The target is a DinB-like domain-containing protein from unclassified Acidobacteriota: MKRPEAGEYAESYANYISKVPGTDILSVLEAQRLQMLHLFAGRSERDGSFRYAAGKWTVKEVLGHITDTERIFAYRALRIGRGDMTPLPGFEQDDFVRNGGFAARTLADLAEEFGAVRSASIALFRSFDEEAWSRRGIASQKEVTVRALGFVTAGHQIHHRMILEERYFPAIPRA

The starting binder is a nanobody: EVQLVESGGGVVQPGGSLRLSCVASRITVENTPMAWYRQTPGNQRDWLATIYPNGKIYYADSVKGRFTVSRDNAKNTVYLQMNSLRPEDTALYYCRDFGRDYWGQGTLVTVSS

Backbone model:
């Protein structure tokens, strides 16, 4: 497995991809599944409803956003990896969060969904041969390869996990 | 080695039209997904349109309805017909073998009064 080259993705993804260590993306995705389950283990519903500032998402909303975004990235990887050249639409992440109903679900339920979605993503990426990994398509008006989508999936999780660990969890009041 | 040579750029007034050409060698445009991109200073190249071997053509939302891609297989050439040009269409325009990372050197389009 190799890292995506700069021509395989839009500049907006570069920060996500740069956070991903090494070249073994499947091992990174597997490790992240366990990391995310551990990150939310033992967290209360009160923690789940916390936002560190006005206008910011809650912990539940961040987790829901990670999961929703992964479903979109996997869908793109599926279609492009199968040779479907149809340009794929973008999505409005704030609208998805607003309409996601995450506050009404438990943090444990949201974490379980992430785990299931990540397992499905891993199965999909593992199924690709080198030709499929290298296939190029258009998503949100910008080119992207299946390989780049694999790395962006991992990097997007790292980005939001770091925000949770640095901005959310330290700011939650202790009882 | 693959060569792509863009031409047809120039200065045009707002509302005007230009037709860009991309002549290919060492690949056949009939059997290659061919794309047009543009680049403004300080930015990455933006995808505009792709024509696939099966004849399907897809356009970016920003140019749909104003730009048209066509090809002439006998001349091994892909065209970009640009209509209703606006100042924001000012850019360096590239053609590309979309299946690979082969680019032309670009042709400059300037839209100004």

The site centres on the target's Met85–Pro87 loop and its Arg136–Glu143 stretch of strands and loop, with Ala6–Glu11 also contributing. Numbering is sequential along each chain and follows no antibody scheme. All structures and binding effects here are computed, not measured.

## F98R

What happens when F98R puts a charge in the binder's CDR3?

The variant comes out behind in the prediction. Phe98 lies against the target's Arg136, Gly137 and Ile138, whereas the arginine version has no reliable placement. A positive charge probably suits neither Arg136 nor the nonpolar Ile138. The starting design remains the incumbent, the best so far.

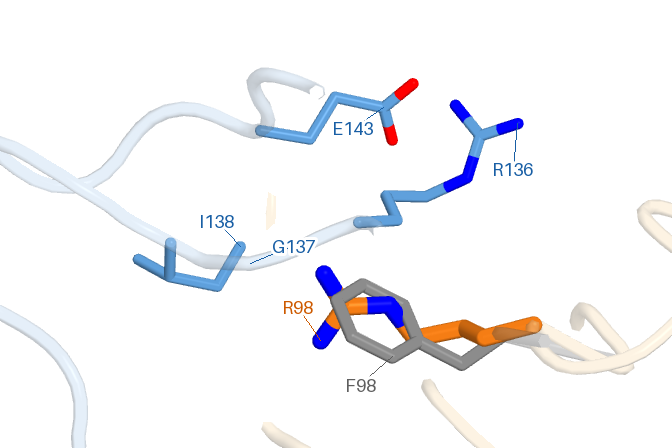
F98R laid onto the earlier pose, with the old side chain gray, the new one orange, and target Arg136, Gly137, Ile138 and Glu143 blue. These views use one predicted model apiece and draw its polar contacts as dashes; some don't hold up in repeat predictions, and the text doesn't count them.

## Y52F

How does Y52F, removing a hydroxyl from CDR2, fare?

It is predicted to boost binding and is kept. Tyr52 touches the target's Met85, while Phe52 reaches Pro87 too, suggesting that this nonpolar patch prefers a plain ring. The binder's Pro33 and Phe98 also meet Met85, and its Gln44 hydrogen-bonds to the backbone of target Ala6, although binder Arg96 stops packing against target Arg136.

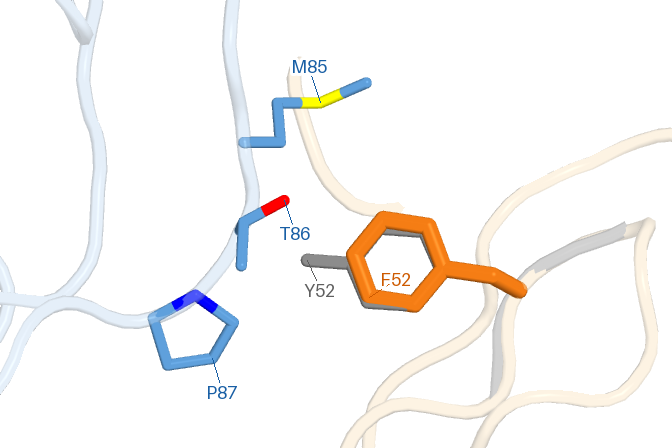
Y52F, with the old binder laid onto the new pose, beside target Met85, Thr86 and Pro87.

## R96Y

What follows from R96Y, trading a CDR3 charge for a ring?

It is expected to hurt badly. Arg96 forms a salt bridge with the target's Glu143, which neutral tyrosine cannot reproduce. That loss may be why no convincing complex emerges.

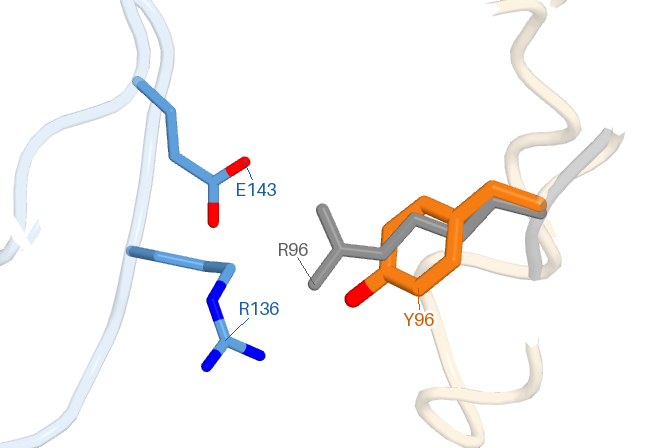
R96Y laid onto the earlier pose, near target Arg136 and Glu143.

## F98Y

What does adding a hydroxyl through F98Y do?

It is predicted to be severely damaging. The incumbent's Phe98 rests on target Met85, Gly137 and Ile138, and with tyrosine the binding geometry becomes uncertain. Plausibly, the hydroxyl lacks room or a hydrogen-bond partner.

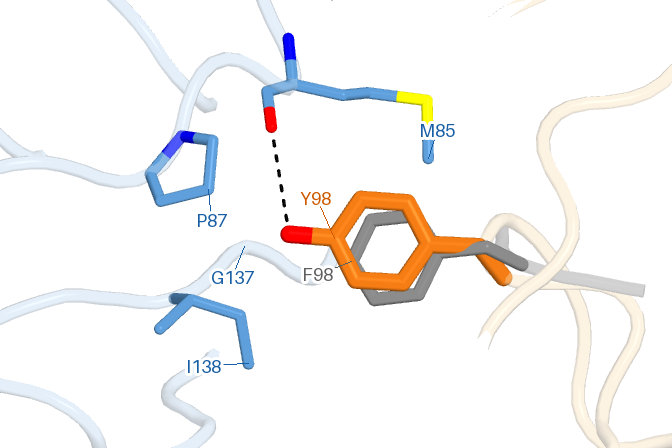
F98Y beside target Met85, Pro87, Gly137 and Ile138.

## R96E

Does reversing a CDR3 charge with R96E help or hurt?

The variant falls far behind in the prediction, with no dependable pose. Arg96 sits near the target's like-charged Arg136, but glutamate would replace its attraction to target Glu143 with repulsion. Together with R96Y, this suggests that the salt bridge outweighs the nearby positive charge.

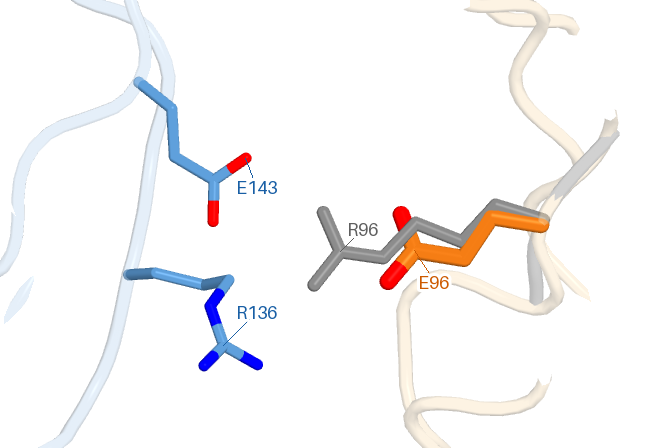
R96E laid onto the earlier pose, near target Arg136 and Glu143.

## D101G

What comes of D101G, which removes an acidic CDR3 side chain?

It is expected to help, and the variant becomes the incumbent. Either residue only grazes the target's Arg136, but the binder's Phe98 and Gly99 now make backbone hydrogen bonds with that arginine, and Phe98 packs against it. Glycine's flexibility may let its neighbours settle closer.

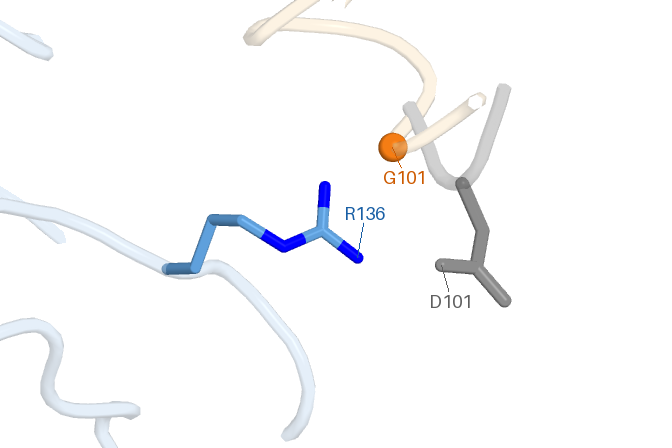
D101G near target Arg136.

## I57T

How does the smaller, more polar side chain of I57T affect CDR2?

It is predicted to diminish binding sharply. Ile57 has no lasting contact with the target, yet the variant cannot be placed reliably. The contacts do not explain this, though isoleucine may support the loop's shape.

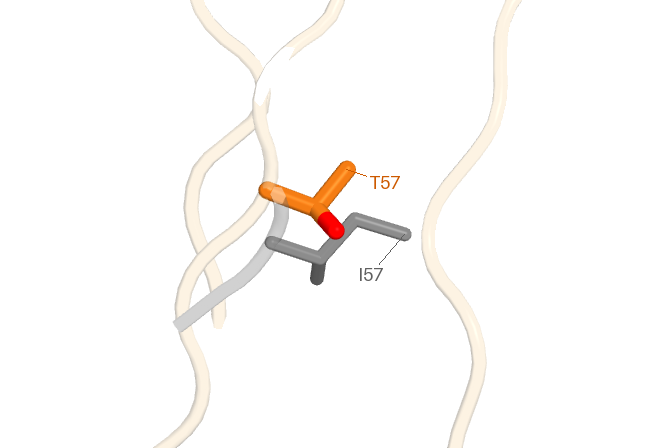
I57T, with no target residue close enough to draw.

## F98L

What if F98L replaces the CDR3 ring with a branched hydrocarbon?

The substitution is expected to hurt greatly. Phe98 spans target Met85, Arg136, Gly137 and Ile138, while leucine leaves the complex unresolved. Hydrophobicity alone seems insufficient without the broad, flat ring.

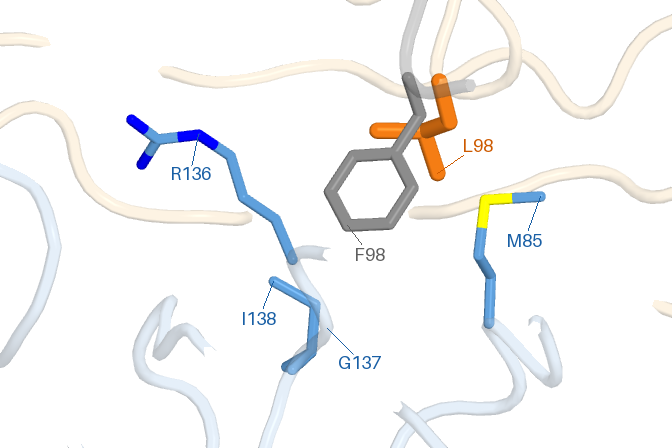
F98L beside target Met85, Arg136, Gly137 and Ile138.

## G99K

How does G99K, adding a long, charged side chain to CDR3, turn out?

It is predicted to be advantageous and is carried forward. Lys99 keeps the backbone hydrogen bond to target Arg136 and adds packing against target Met85, probably through its hydrocarbon stem. This apparently outweighs the loss of binder Asp61's hydrogen bond and packing with target Gln141.

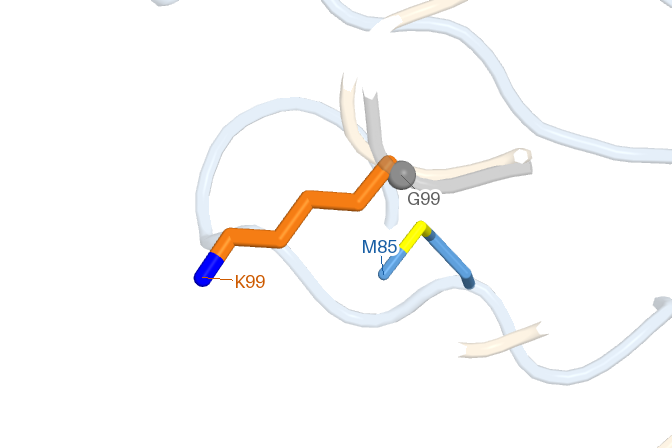
G99K beside target Met85.

## Y58D

What is the effect of Y58D in CDR2?

It is predicted to be very damaging. Tyr58 covers the target's Thr86 and Pro87, and with aspartate no trustworthy arrangement appears. A short, charged side chain is probably a poor substitute for a ring against proline.

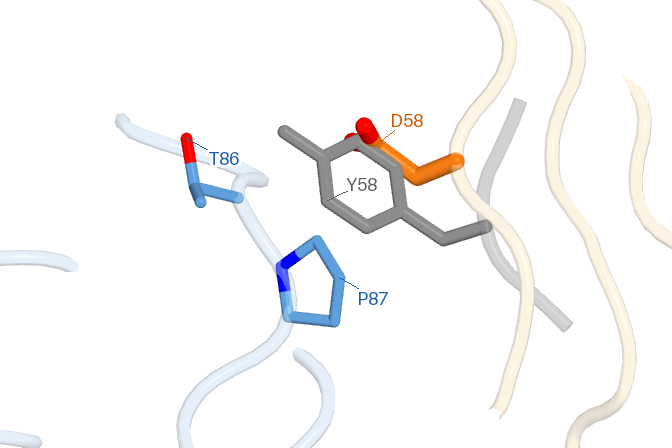
Y58D beside target Thr86 and Pro87.

## F52D/Y58W/F98L

What happens when F52D/Y58W/F98L alters CDR2 and CDR3 together?

The variant comes out behind in the prediction. Asp52 loses target Pro87 and only brushes Met85, while Trp58 adds Met85 to that position's contacts with Thr86 and Pro87. Leu98 retains Met85 and its backbone hydrogen bond but gives up packing along target Arg136–Ile138, and binder Lys99 loses its bond to Arg136. Reduced packing is a likely cause, but no single substitution can be blamed.

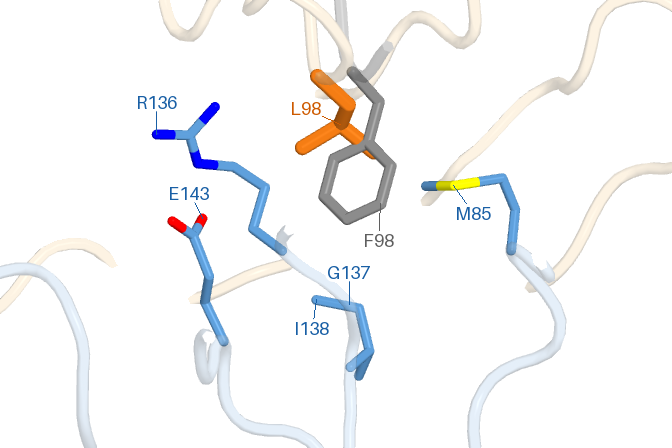
F98L from the combined variant, beside target Met85, Arg136, Gly137, Ile138 and Glu143.

## R100H

Does R100H in CDR3 change anything?

It is predicted to be tolerated, finishing about level, and the incumbent stays. Arginine and histidine both merely skim the target's Arg136, so little seems to depend on this side chain.

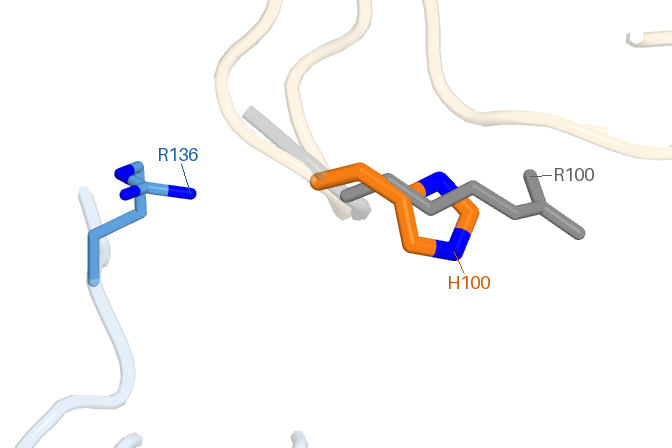
R100H near target Arg136.

## E30S/N31S/R100H

What about E30S/N31S/R100H, which pairs that histidine with serines in CDR1?

This variant comes out ahead in the prediction, and all three substitutions are kept. Binder positions 30 and 31 make no persistent target contact before or after, and position 100 still only skims target Arg136. Since R100H alone is neutral, the CDR1 changes probably contribute, but the contacts do not show how.

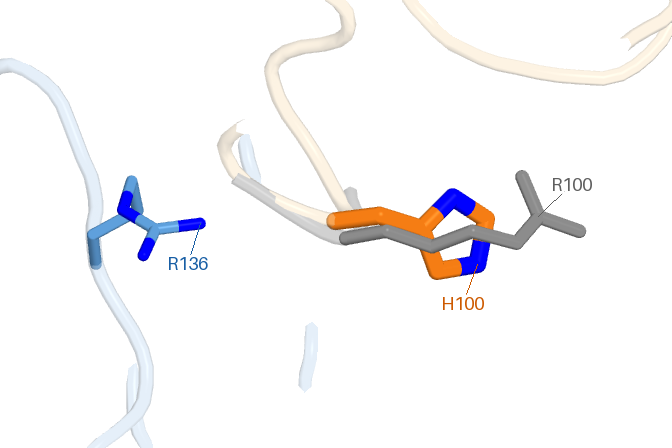
R100H from the combined variant, near target Arg136.

## F52Y/Y58L/F98G

How does the binder respond to F52Y/Y58L/F98G?

The combination is predicted to diminish binding greatly and yields no credible pose. It removes rings that lie on target Thr86, Pro87 and Arg136–Ile138, and restores a hydroxyl near target Met85. Each change could contribute, and their effects cannot be separated here.

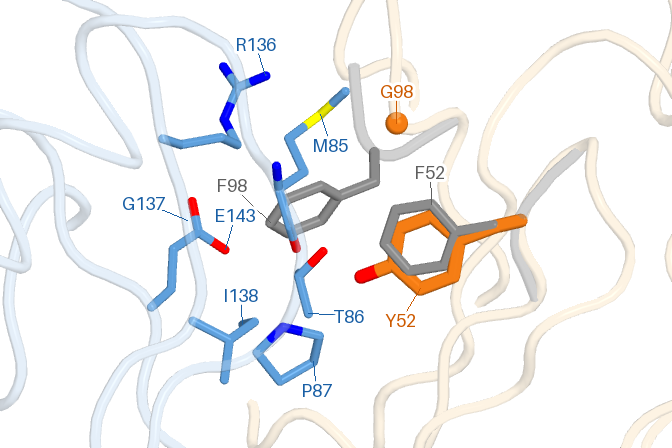
F98G and F52Y laid onto the earlier pose, beside target Met85–Pro87, Arg136–Ile138 and Glu143.

## F52T

What does shrinking a CDR2 side chain with F52T do?

It is expected to hurt. Thr52 still touches target Met85 but seems too short to reach Pro87. Binder Tyr58 picks up Met85, while Lys99 loses it and Gln44 loses its hydrogen bond to target Ala6.

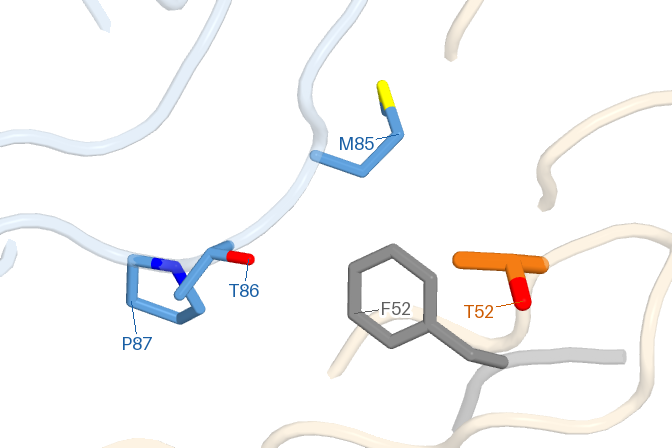
F52T beside target Met85, Thr86 and Pro87.

## F52Y/F98W/G101R

What results when F52Y/F98W/G101R enlarges side chains in CDR2 and CDR3?

The variant lands far behind in the prediction, without a well-defined complex. Tyr52 returns a hydroxyl to the target's Met85 patch, Trp98 may crowd the surface that phenylalanine fits, and Arg101 may stiffen the loop or repel target Arg136. This variant isolates none of these possibilities.

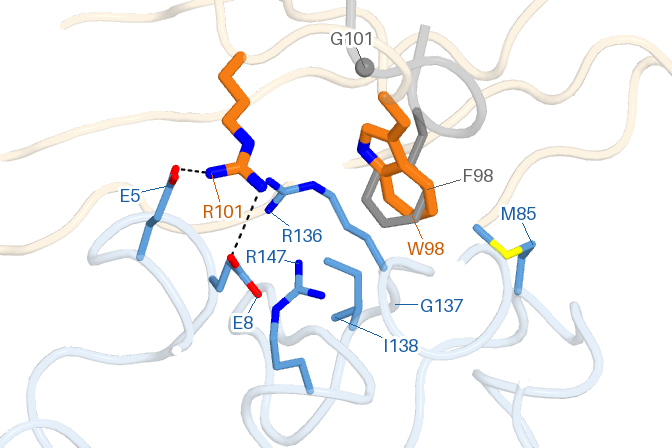
F98W and G101R, with target residues including Met85, Arg136, Gly137 and Ile138.

## What the target wants

The best design carries E30S/N31S/Y52F/G99K/R100H/D101G and comes out far ahead of the start in the prediction, with a confidently modelled interface: EVQLVESGGGVVQPGGSLRLSCVASRITVSSTPMAWYRQTPGNQRDWLATIFPNGKIYYADSVKGRFTVSRDNAKNTVYLQMNSLRPEDTALYYCRDFKHGYWGQGTLVTVSS

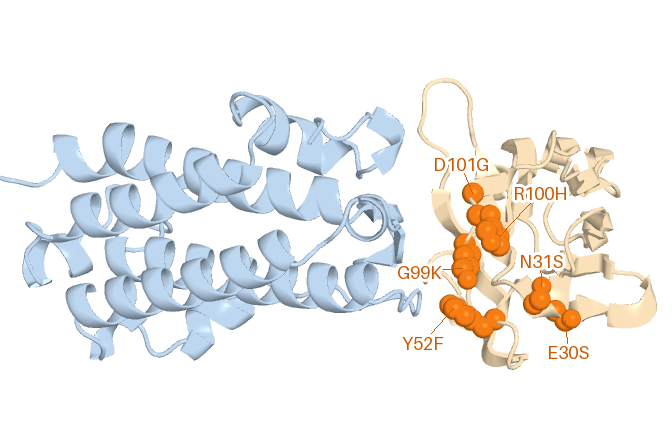
The final complex, with the target pale blue, the binder pale orange and the side chains that differ from the start as orange spheres.

The predictions favor aromatic rings over the target's nonpolar surface: binder Phe52 and Tyr58 on the Met85–Pro87 loop, and Phe98 between Met85 and Arg136–Ile138. They also favor a positive Arg96 opposite target Glu143, Lys99 against Met85, and a flexible Gly101, which appears to let CDR3 form backbone hydrogen bonds with Arg136.

The binder's framework completes the final modelled interface, though no variant tests these positions. Tyr37 hydrogen-bonds to target Glu143, Asp46 pairs with target Lys142, and Trp47 lies against target Pro87, Ile138 and Gln141. Gln44 bonds to the target backbone at Ala6, Tyr9 and Glu11, and Asp61 again engages Gln141.

The predictions argue against replacing the binder's Phe98, even conservatively, or giving up the Arg96 salt bridge. They also disfavor small polar side chains at binder positions 52 and 58, and threonine at 57, despite that position's lack of steady contact.